Researcher: The target is a CUB domain of human CUB and sushi domain-containing protein 3: CGGTMRGSSGIISSPSFPNEYHNNADCTWTIVAEPGDTISLIFTDFQMEEKYDYLEIEGSEPPTIWLSGMNIPPPIISNKNWLRLHFVTDSNHRYRGFSAPYQGS

The starting nanobody, numbered sequentially along its chain, is: QVQLVETGGGLVQPGGSLRLSCAASGFTISNDAFGWARQVPGKGLEWVSRIDKAGTTYYQDSVKGRFTISRDNAKSTVYLQMNSLKPEDTAVYYCAKDDEYRPFLFFLWGQGTQVTVSS

Predicted starting complex, target first:
């Protein structure tokens, strides 16, 4: 799971989405836009075990933010031409995870 | 089912004041930390203020002296008093349940309330 995304738009989703993600997931995605562009990331689904399963995001403000729990977070807009997502899950409790369309502009 | 609901946003002139409320339902807030974040149109999320369960408050430098976060555990509500408002404070303001010990680990978000500061 994970990888580098170089298109102007796409979708990042947790493993097995819309089915439940697996325990001990460790996935990293890097979205790379054109120089001078920023990236908007909008969640259309978000549910994971509060605190113990999380999506770490770099490339926005604050420089690092962790998202968890059972409701959809606000849109994330980078202040760079890249955004990095790191999805980590622990050894129990699985949920549908997340799905997040992204767009460079 | 648990949720946070922000109210109190609106249109206000520069120099004015607004008080935002974040009402929690479905859980008791006494053991949780909370924060306010805002999103200026076309910009990323910006942290504004945090209050821990003991009532200790934290503020971003740009709002210190103008904004005051507070909590009323009996009413399950967190507040943000915003004074001396500037056009650059215009944003959607979100309330979020934050981790007691690790700031910026957010578990629950409200829907946001729009604050517009303009003449």
């Amino acid at each position: 799971c994970g990888g580098t995304m170089r298109g102007s738009s796409g979708i990042i989703s947790s493993p097995s989405f819309p089915n439940e993600y697996h325990n001990n997931a460790d996935c990293t995605w890097t979205i790379v836009a054109e120089p001078g562009d920023t990236i908007s990331l909008i969640f259309t689904d978000f549910q994971m075990e509060e605190k113990y399963d999380y999506l770490e995001i770099e490339g926005s403000e604050p420089p690092t933010i962790w998202l968890s729990g059972m409701n959809i977070p606000p849109p994330i807009i980078s202040n760079k031409n890249w955004l990095r997502l790191h999805f980590v899950t622990d050894s129990n409790h699985r949920y549908r995870g997340f799905s997040a369309p992204y767009q460079g502009s | 089912q648990v949720q946070l609901v922000e109210t109190g946003g609106g249109l206000v002139q520069p120099g004015g004041s607004l008080r935002l409320s974040c009402a929690a339902s479905g859980f008791t807030i006494s053991n949780d930390a909370f924060g306010w974040a805002r999103q200026v149109p076309g910009k990323g999320l910006e942290w504004v203020s945090r209050i821990d369960k003991a009532g200790t408050t934290y503020y971003q430098d740009s709002v210190k002296g103008r904004f005051t976060i507070s909590r009323d555990n009996a009413k399950s509500t967190v507040y943000l008093q915003m004074n001396s408002l500037k056009p650059e404070d215009t944003a959607v303001y979100y309330c979020a349940k934050d981790d007691e010990y690790r700031p910026f680990l957010f578990f629950l978000w409200g829907q946001g309330t729009q604050v517009t500061v303009s003449s």

Modeller: All the structures and binding effects discussed here are computed predictions, not measurements.

Researcher: What does p.Thr56Asn + p.Tyr101Asp + p.Arg102Leu do to the nanobody?

Modeller: Predicted binding is improved, making this the best design so far. In the binder's CDR3 loop, Leu102 rests against target Trp66, as the arginine does. Binder positions 56, in CDR2, and 101, in CDR3, have no stable target contact before or after, so the contacts don't explain the gain.

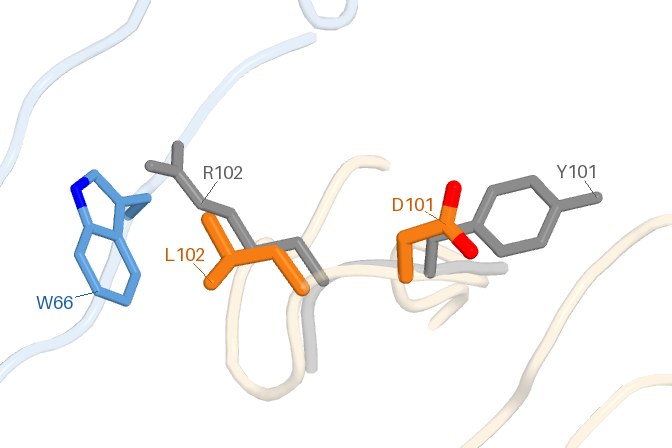
Binder p.Arg102Leu + p.Tyr101Asp with target Trp66, showing old side chains in gray, new ones in orange and the target in blue. Here and below, any dashes link polar atoms that lie close in one sampled model; the description keeps to bonds found in a majority of the models.

Researcher: Building on that, what about p.Pro103Gly + p.Phe107Ala + p.Leu108Val in CDR3?

Modeller: Predicted binding is greatly reduced. Beforehand, binder Pro103 grazes target Trp66, binder Phe107 lies against target Glu50, Lys51 and Ser68, and binder Leu108 meets target Asn71. The candidate cannot be placed reliably, so its contacts are unknown. Smaller side chains and a looser backbone might both contribute.

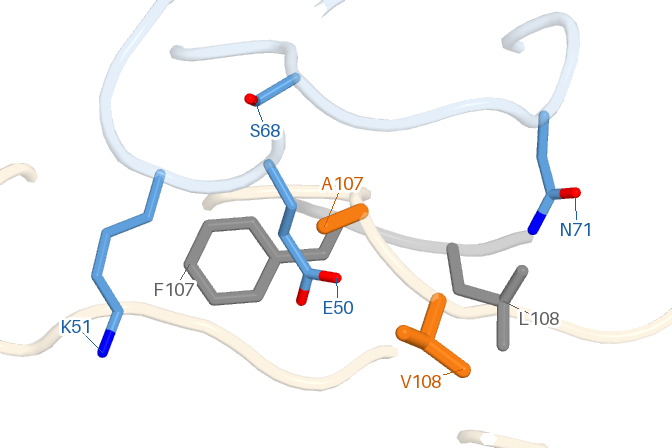
Binder p.Phe107Ala + p.Leu108Val with target Glu50, Lys51, Ser68 and Asn71.

Researcher: How does p.Asp99Tyr fare alone?

Modeller: It sharply reduces predicted binding. Asp99, in the binder's CDR3, forms a salt bridge with target Lys51, while the tyrosine version has no dependable bound structure. The likely cost is trading a compact negative charge for a bulky neutral ring beside that lysine.

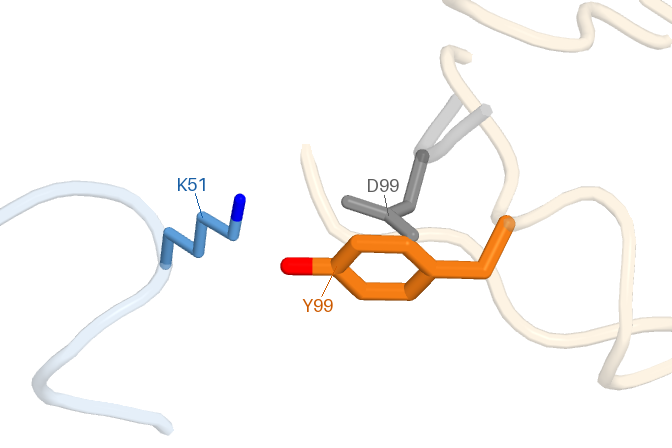
Binder p.Asp99Tyr with target Lys51.

Researcher: And p.Phe107Trp?

Modeller: Predicted binding is much reduced. Binder Trp107 still lies against target Glu50, Lys51 and Ser68, and adds a hydrogen bond to Glu50. However, binder Asp99 loses its salt bridge to target Lys51, and binder Leu108 leaves target Asn71. The larger ring may displace its neighbours, costing more than the new bond provides.

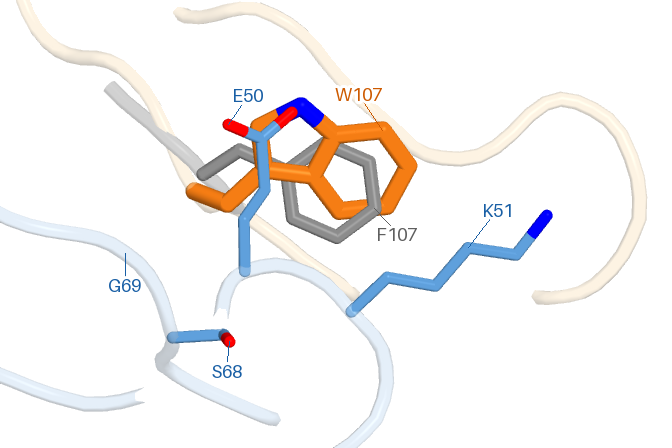
Binder p.Phe107Trp with target Glu50, Lys51, Ser68 and Gly69.

Researcher: What happens with p.Pro103Leu + p.Phe104Val + p.Leu105His?

Modeller: There is a large reduction in predicted binding. In the best design so far, CDR3's Phe104 sits against target Pro62 and Ile65 and pairs its backbone with that of target Trp66, a strand residue. Binder Leu105 leans on that tryptophan, and binder Pro103 brushes it. The candidate's placement is uncertain, though a smaller valine and a more polar histidine could cover this hydrophobic patch less well.

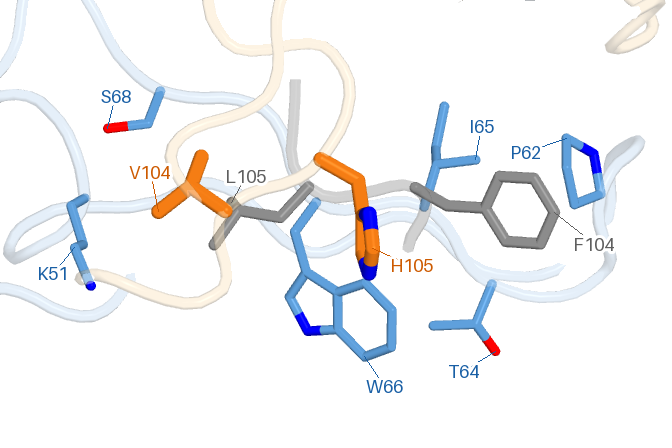
Binder p.Phe104Val + p.Leu105His, laid onto the earlier design's pose, with target residues including Pro62, Ile65 and Trp66.

Researcher: What about p.Asp99Asn + p.Phe104Ile + p.Phe107Glu?

Modeller: Together they reduce predicted binding severely, and no trustworthy arrangement emerges. The binder gives up the charge that pairs with target Lys51 and the ring that covers target Pro62 and Ile65. It also gains an acid at a position that faces target Glu50. Each is a plausible cause, but this candidate cannot separate them.

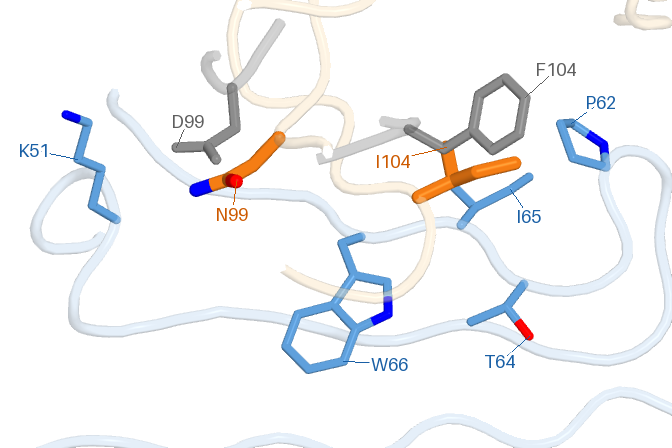
Binder p.Phe104Ile + p.Asp99Asn with target residues including Lys51, Pro62, Ile65 and Trp66.

Researcher: And p.Phe107Ser?

Modeller: Predicted binding is greatly improved, and this becomes the best design so far. Binder Ser107 stays against target Glu50 and Ser68, gives up the ring's contact with target Lys51, and hydrogen-bonds to Glu50. The gain comes even though binder Phe106 loses target Leu67 and binder Leu108 eases away from target Asn71. A small hydroxyl group seems to suit this polar loop, supplying a hydrogen bond without tryptophan's bulk.

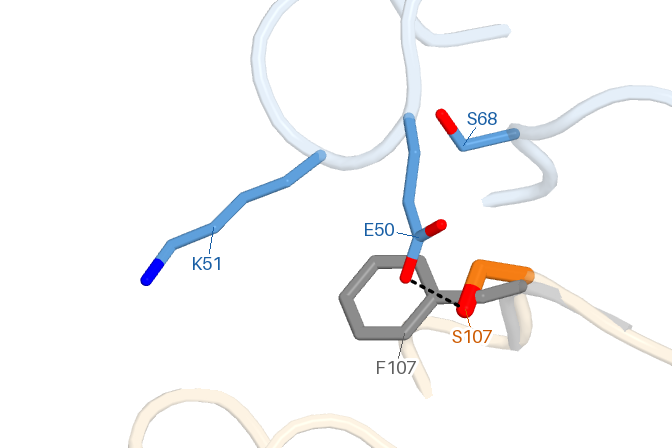
Binder p.Phe107Ser with target Glu50, Lys51 and Ser68.

Researcher: With serine in place, what does p.Phe104Leu + p.Ser107Lys + p.Leu108Phe do?

Modeller: It reduces predicted binding by a wide margin. Beforehand, binder Phe104 contacts target Pro62 and Trp66, binder Ser107 bonds to target Glu50, and binder Leu108 just reaches target Asn71. The new contacts cannot be assigned with confidence. Lysine might seem a good partner for Glu50, but its length could be awkward here, and the other substitutions may matter as much.

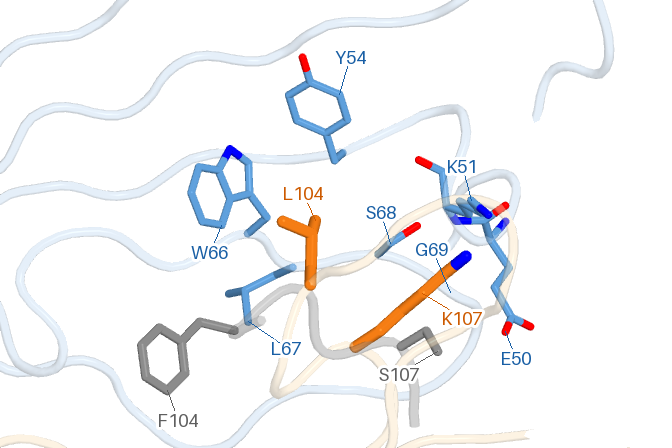
Binder p.Ser107Lys + p.Phe104Leu, laid onto the earlier design's pose, with target residues including Glu50, Lys51, Trp66 and Ser68.

Researcher: How about p.Phe104Met + p.Leu105Ile + p.Leu108Ser?

Modeller: Predicted binding is again strongly reduced, with no reliable docking position. Binder Phe104 and Leu105 both lie against target Trp66, and their replacements remain hydrophobic, so shape may matter as well as greasiness. The substitution at binder 108, previously in faint contact with target Asn71, clouds that inference.

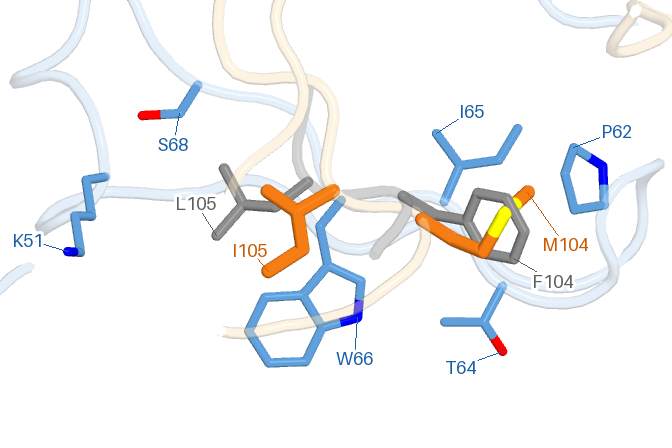
Binder p.Phe104Met + p.Leu105Ile with target residues including Pro62, Ile65 and Trp66.

Researcher: What comes of p.Lys53Thr + p.Asn56Thr + p.Leu102Arg?

Modeller: This candidate improves predicted binding, and all three substitutions carry forward. Binder positions 53 and 56, in CDR2, make no lasting target contact either way. Binder 102 goes from resting on target Trp66 to skimming it and target Tyr54. Those contacts offer no clear reason for the gain. Positions 56 and 102 now hold their starting residues again.

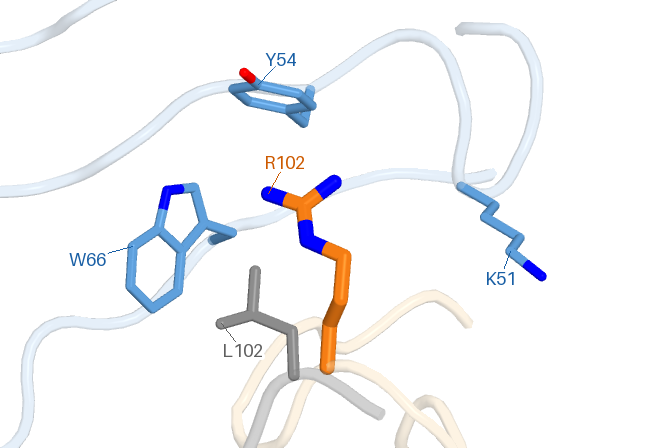
Binder p.Leu102Arg with target Lys51, Tyr54 and Trp66.

Researcher: And p.Arg102Gln + p.Phe104Tyr + p.Leu105Trp?

Modeller: Predicted binding is heavily reduced, despite added contacts. Binder Gln102 settles onto target Trp66, and binder Trp105 extends beyond that residue to target Lys51 and Tyr54. Binder Tyr104 keeps its hold on target Ile65 and Trp66 but meets target Pro62 instead of Pro63, where the phenylalanine now sits. Binder Phe106 also regains target Leu67. The contacts don't account for the loss, but touching more of the target is evidently no guarantee of a better fit.

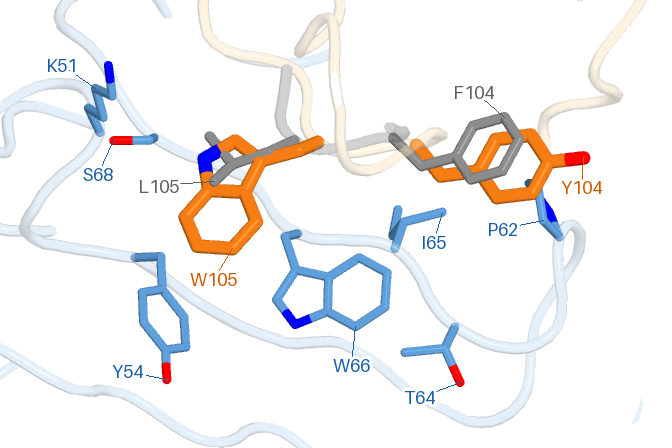
Binder p.Phe104Tyr + p.Leu105Trp with target residues including Lys51, Tyr54, Pro62 and Trp66.

Researcher: What does p.Ser107Asp do?

Modeller: It reduces predicted binding. Binder Asp107 lies against target Glu50, Lys51 and Ser68, but serine's hydrogen bond gives way to a negative charge close to Glu50. Binder Lys97 also ends up near target Lys51, another pairing of like charges. Repulsion is the probable explanation, so being small and polar appears insufficient here.

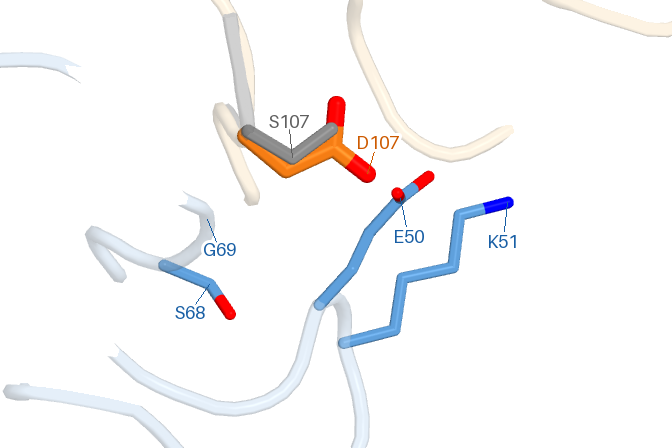
Binder p.Ser107Asp with target Glu50, Lys51, Ser68 and Gly69.

Researcher: How does p.Phe104Trp + p.Ser107Asn + p.Leu108Ser compare?

Modeller: Its predicted binding is greatly reduced, and its position on the target is unresolved. It enlarges the binder ring that sits against target Pro63, Ile65 and Trp66, replaces the hydroxyl bonded to target Glu50, and shortens the side chain near target Asn71. No single substitution can take the blame.

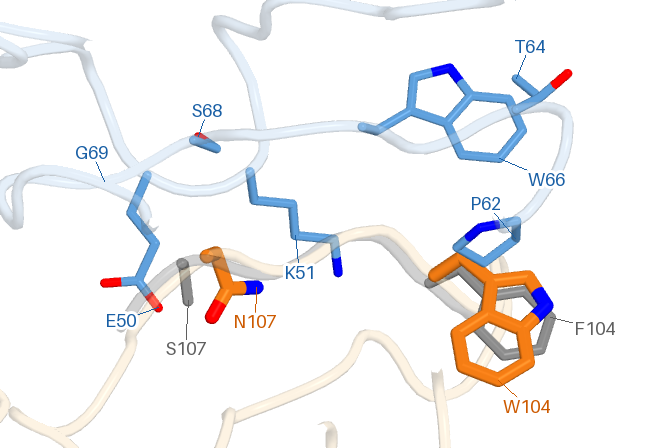
Binder p.Ser107Asn + p.Phe104Trp with target residues including Glu50, Pro62, Trp66 and Ser68.

Researcher: What about p.Asp99Glu + p.Phe106Gly + p.Leu108Arg?

Modeller: A steep reduction in predicted binding follows, with no credible model of the complex. Binder Phe106 normally covers target Ile65 and makes backbone hydrogen bonds with target Trp66 and Ser68. Glycine removes the ring and may loosen that pairing. The binder also lengthens the acid that reaches target Lys51 and adds a charge where leucine brushes target Asn71, either of which could contribute.

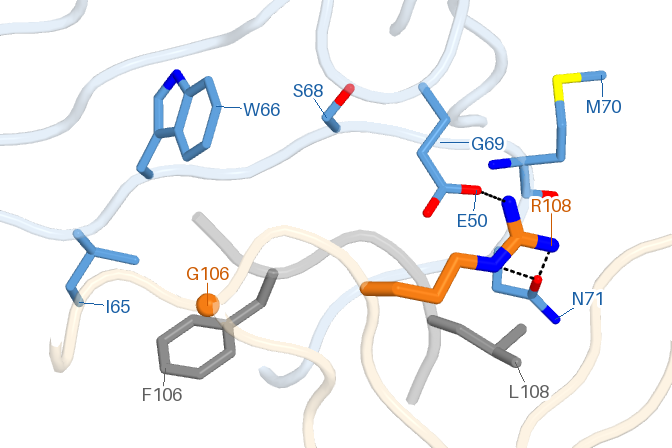
Binder p.Phe106Gly + p.Leu108Arg with target residues including Ile65, Trp66, Ser68 and Asn71.

Researcher: And p.Arg102Phe + p.Phe104Ser + p.Ser107Tyr?

Modeller: Predicted binding is sharply reduced, and the new contacts are too uncertain to read. Binder Arg102 only skims target Tyr54 and Trp66, so the likelier causes are losing the ring against target Pro63, Ile65 and Trp66, and returning a bulky one beside target Glu50.

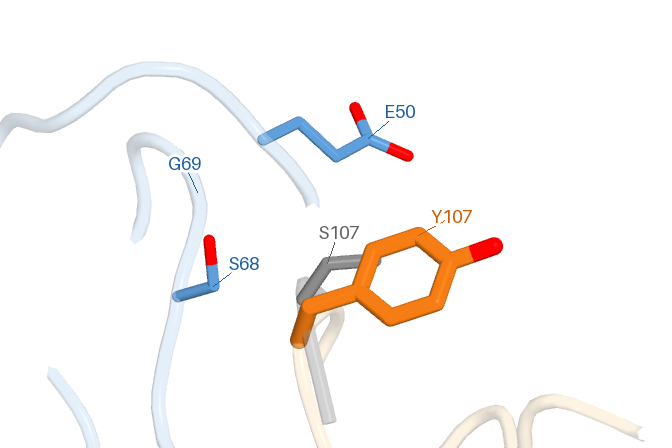
Binder p.Ser107Tyr with target Glu50, Ser68 and Gly69.

Researcher: What happens with p.Leu105Tyr alone?

Modeller: Predicted binding is reduced. Binder Tyr105 keeps leucine's contact with target Trp66, spreads onto target Lys51, Tyr54 and Ser68, and hydrogen-bonds to the Lys51 backbone, as does binder Arg102. Meanwhile, the salt bridge from binder Asp99 to that lysine disappears. As with tryptophan at 107, new contacts seem not to repay the loss of that bridge.

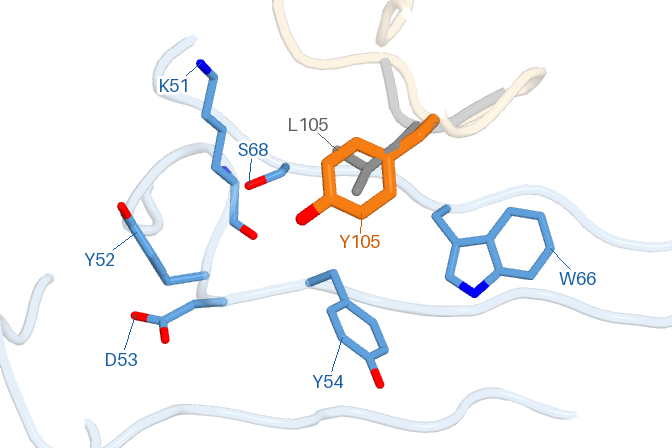
Binder p.Leu105Tyr with target residues including Lys51, Tyr54, Trp66 and Ser68.

Researcher: And p.Phe104Trp by itself?

Modeller: That reduces predicted binding too. Binder Trp104 retains the contacts with target Ile65 and Trp66, including the backbone bond, but lies against target Pro62 instead of Pro63. The larger ring may fit less comfortably. The loss is smaller than when p.Ser107Asn + p.Leu108Ser accompany it, suggesting that pair adds a cost of its own.

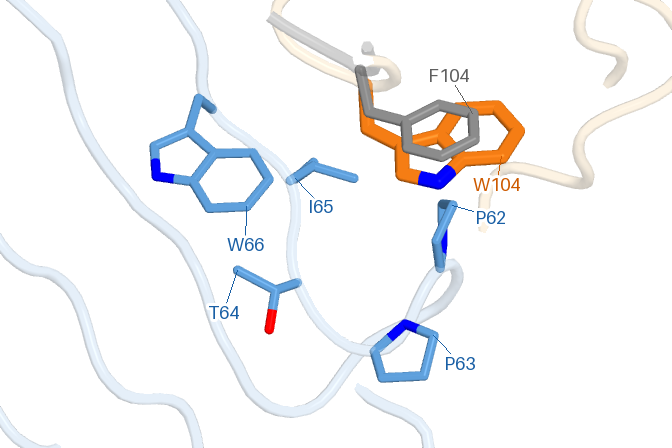
Binder p.Phe104Trp with target Pro62, Pro63, Thr64, Ile65 and Trp66.

Researcher: How about p.Arg102Lys + p.Phe106Pro + p.Ser107Thr?

Modeller: This candidate has much reduced predicted binding. Binder Thr107 preserves serine's contacts, while binder Lys102 has no stable partner. Binder Pro106 keeps the backbone bond to target Ser68 but loses target Ile65 and the bond to target Trp66. Binder Phe104 also loses both its packing and its backbone bond with Trp66. Proline has no backbone amide hydrogen to donate, so it plausibly disrupts the pairing along this strand, although its effect isn't isolated.

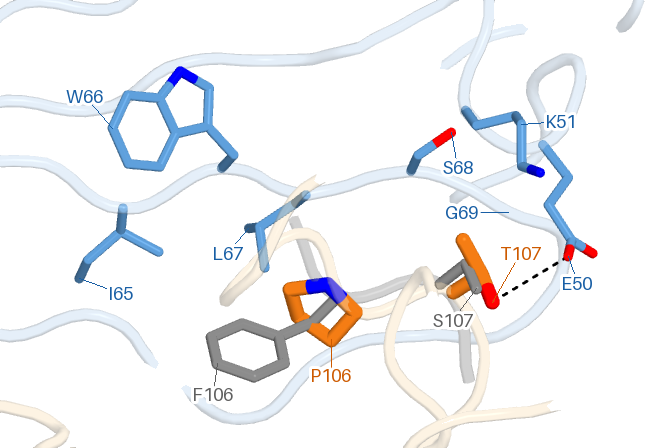
Binder p.Ser107Thr + p.Phe106Pro with target residues including Glu50, Ile65, Trp66 and Ser68.

Researcher: What does p.Asp99Gly + p.Arg102Pro + p.Ser107Tyr give?

Modeller: It gives a large reduction in predicted binding. Binder Gly99 and Pro102 have no lasting target contact, so the salt bridge to target Lys51 is gone. Binder Tyr107 lies against target Glu50 and Ser68 without serine's hydrogen bond, and binder Phe104 no longer rests on target Trp66. These losses probably add together.

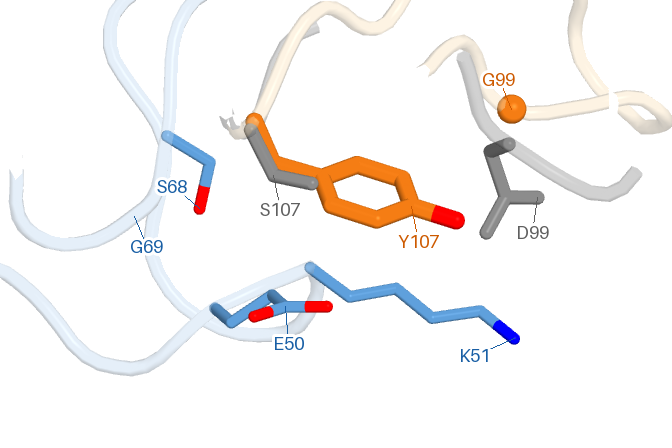
Binder p.Ser107Tyr + p.Asp99Gly with target Glu50, Lys51, Ser68 and Gly69.

Researcher: Which design is best overall?

Modeller: It is the one carrying p.Lys53Thr + p.Tyr101Asp + p.Phe107Ser relative to the start: QVQLVETGGGLVQPGGSLRLSCAASGFTISNDAFGWARQVPGKGLEWVSRIDTAGTTYYQDSVKGRFTISRDNAKSTVYLQMNSLKPEDTAVYYCAKDDEDRPFLFSLWGQGTQVTVSS

Its predicted binding is greatly improved over the starting nanobody, and its interface is modelled with confidence. Of these substitutions, only the serine has its benefit shown in isolation.

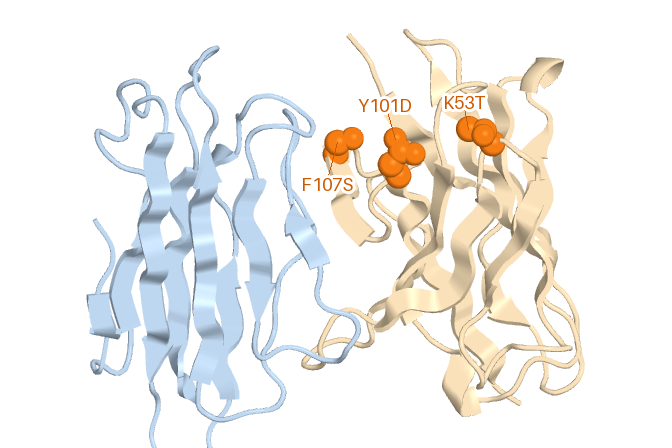
The whole final complex, with the target in pale blue, the binder in pale orange and side chains that differ from the start as orange spheres.

Researcher: So what does this target want from a binder?

Modeller: The predictions favor a CDR3 whose backbone pairs with target Trp66 and Ser68, with hydrophobic side chains alongside: binder Phe104, Leu105 and Phe106 over target Pro63, Ile65 and Trp66. At the charged loop, they favor binder Lys97 opposite target Glu50, binder Asp99 opposite target Lys51, and a small, neutral hydrogen-bond donor, serine, at binder 107.

The binder's framework also takes part, though no candidate varies it. Its Leu45, Tyr94 and Trp109 gather around target Pro74, its Trp47 meets target Pro63, and its Gln39 and Trp109 hydrogen-bond to target Pro75 and Asn71, respectively.

On the binder, the predictions argue against a large ring or an acid at 107, tryptophan at 104, tyrosine at 105, and anything that sacrifices the Asp99 salt bridge. Glycine and proline at 106 also look unfavorable, although they appear only alongside other substitutions. Preserving the backbone pairing and matched charges seems to count for more than adding contacts.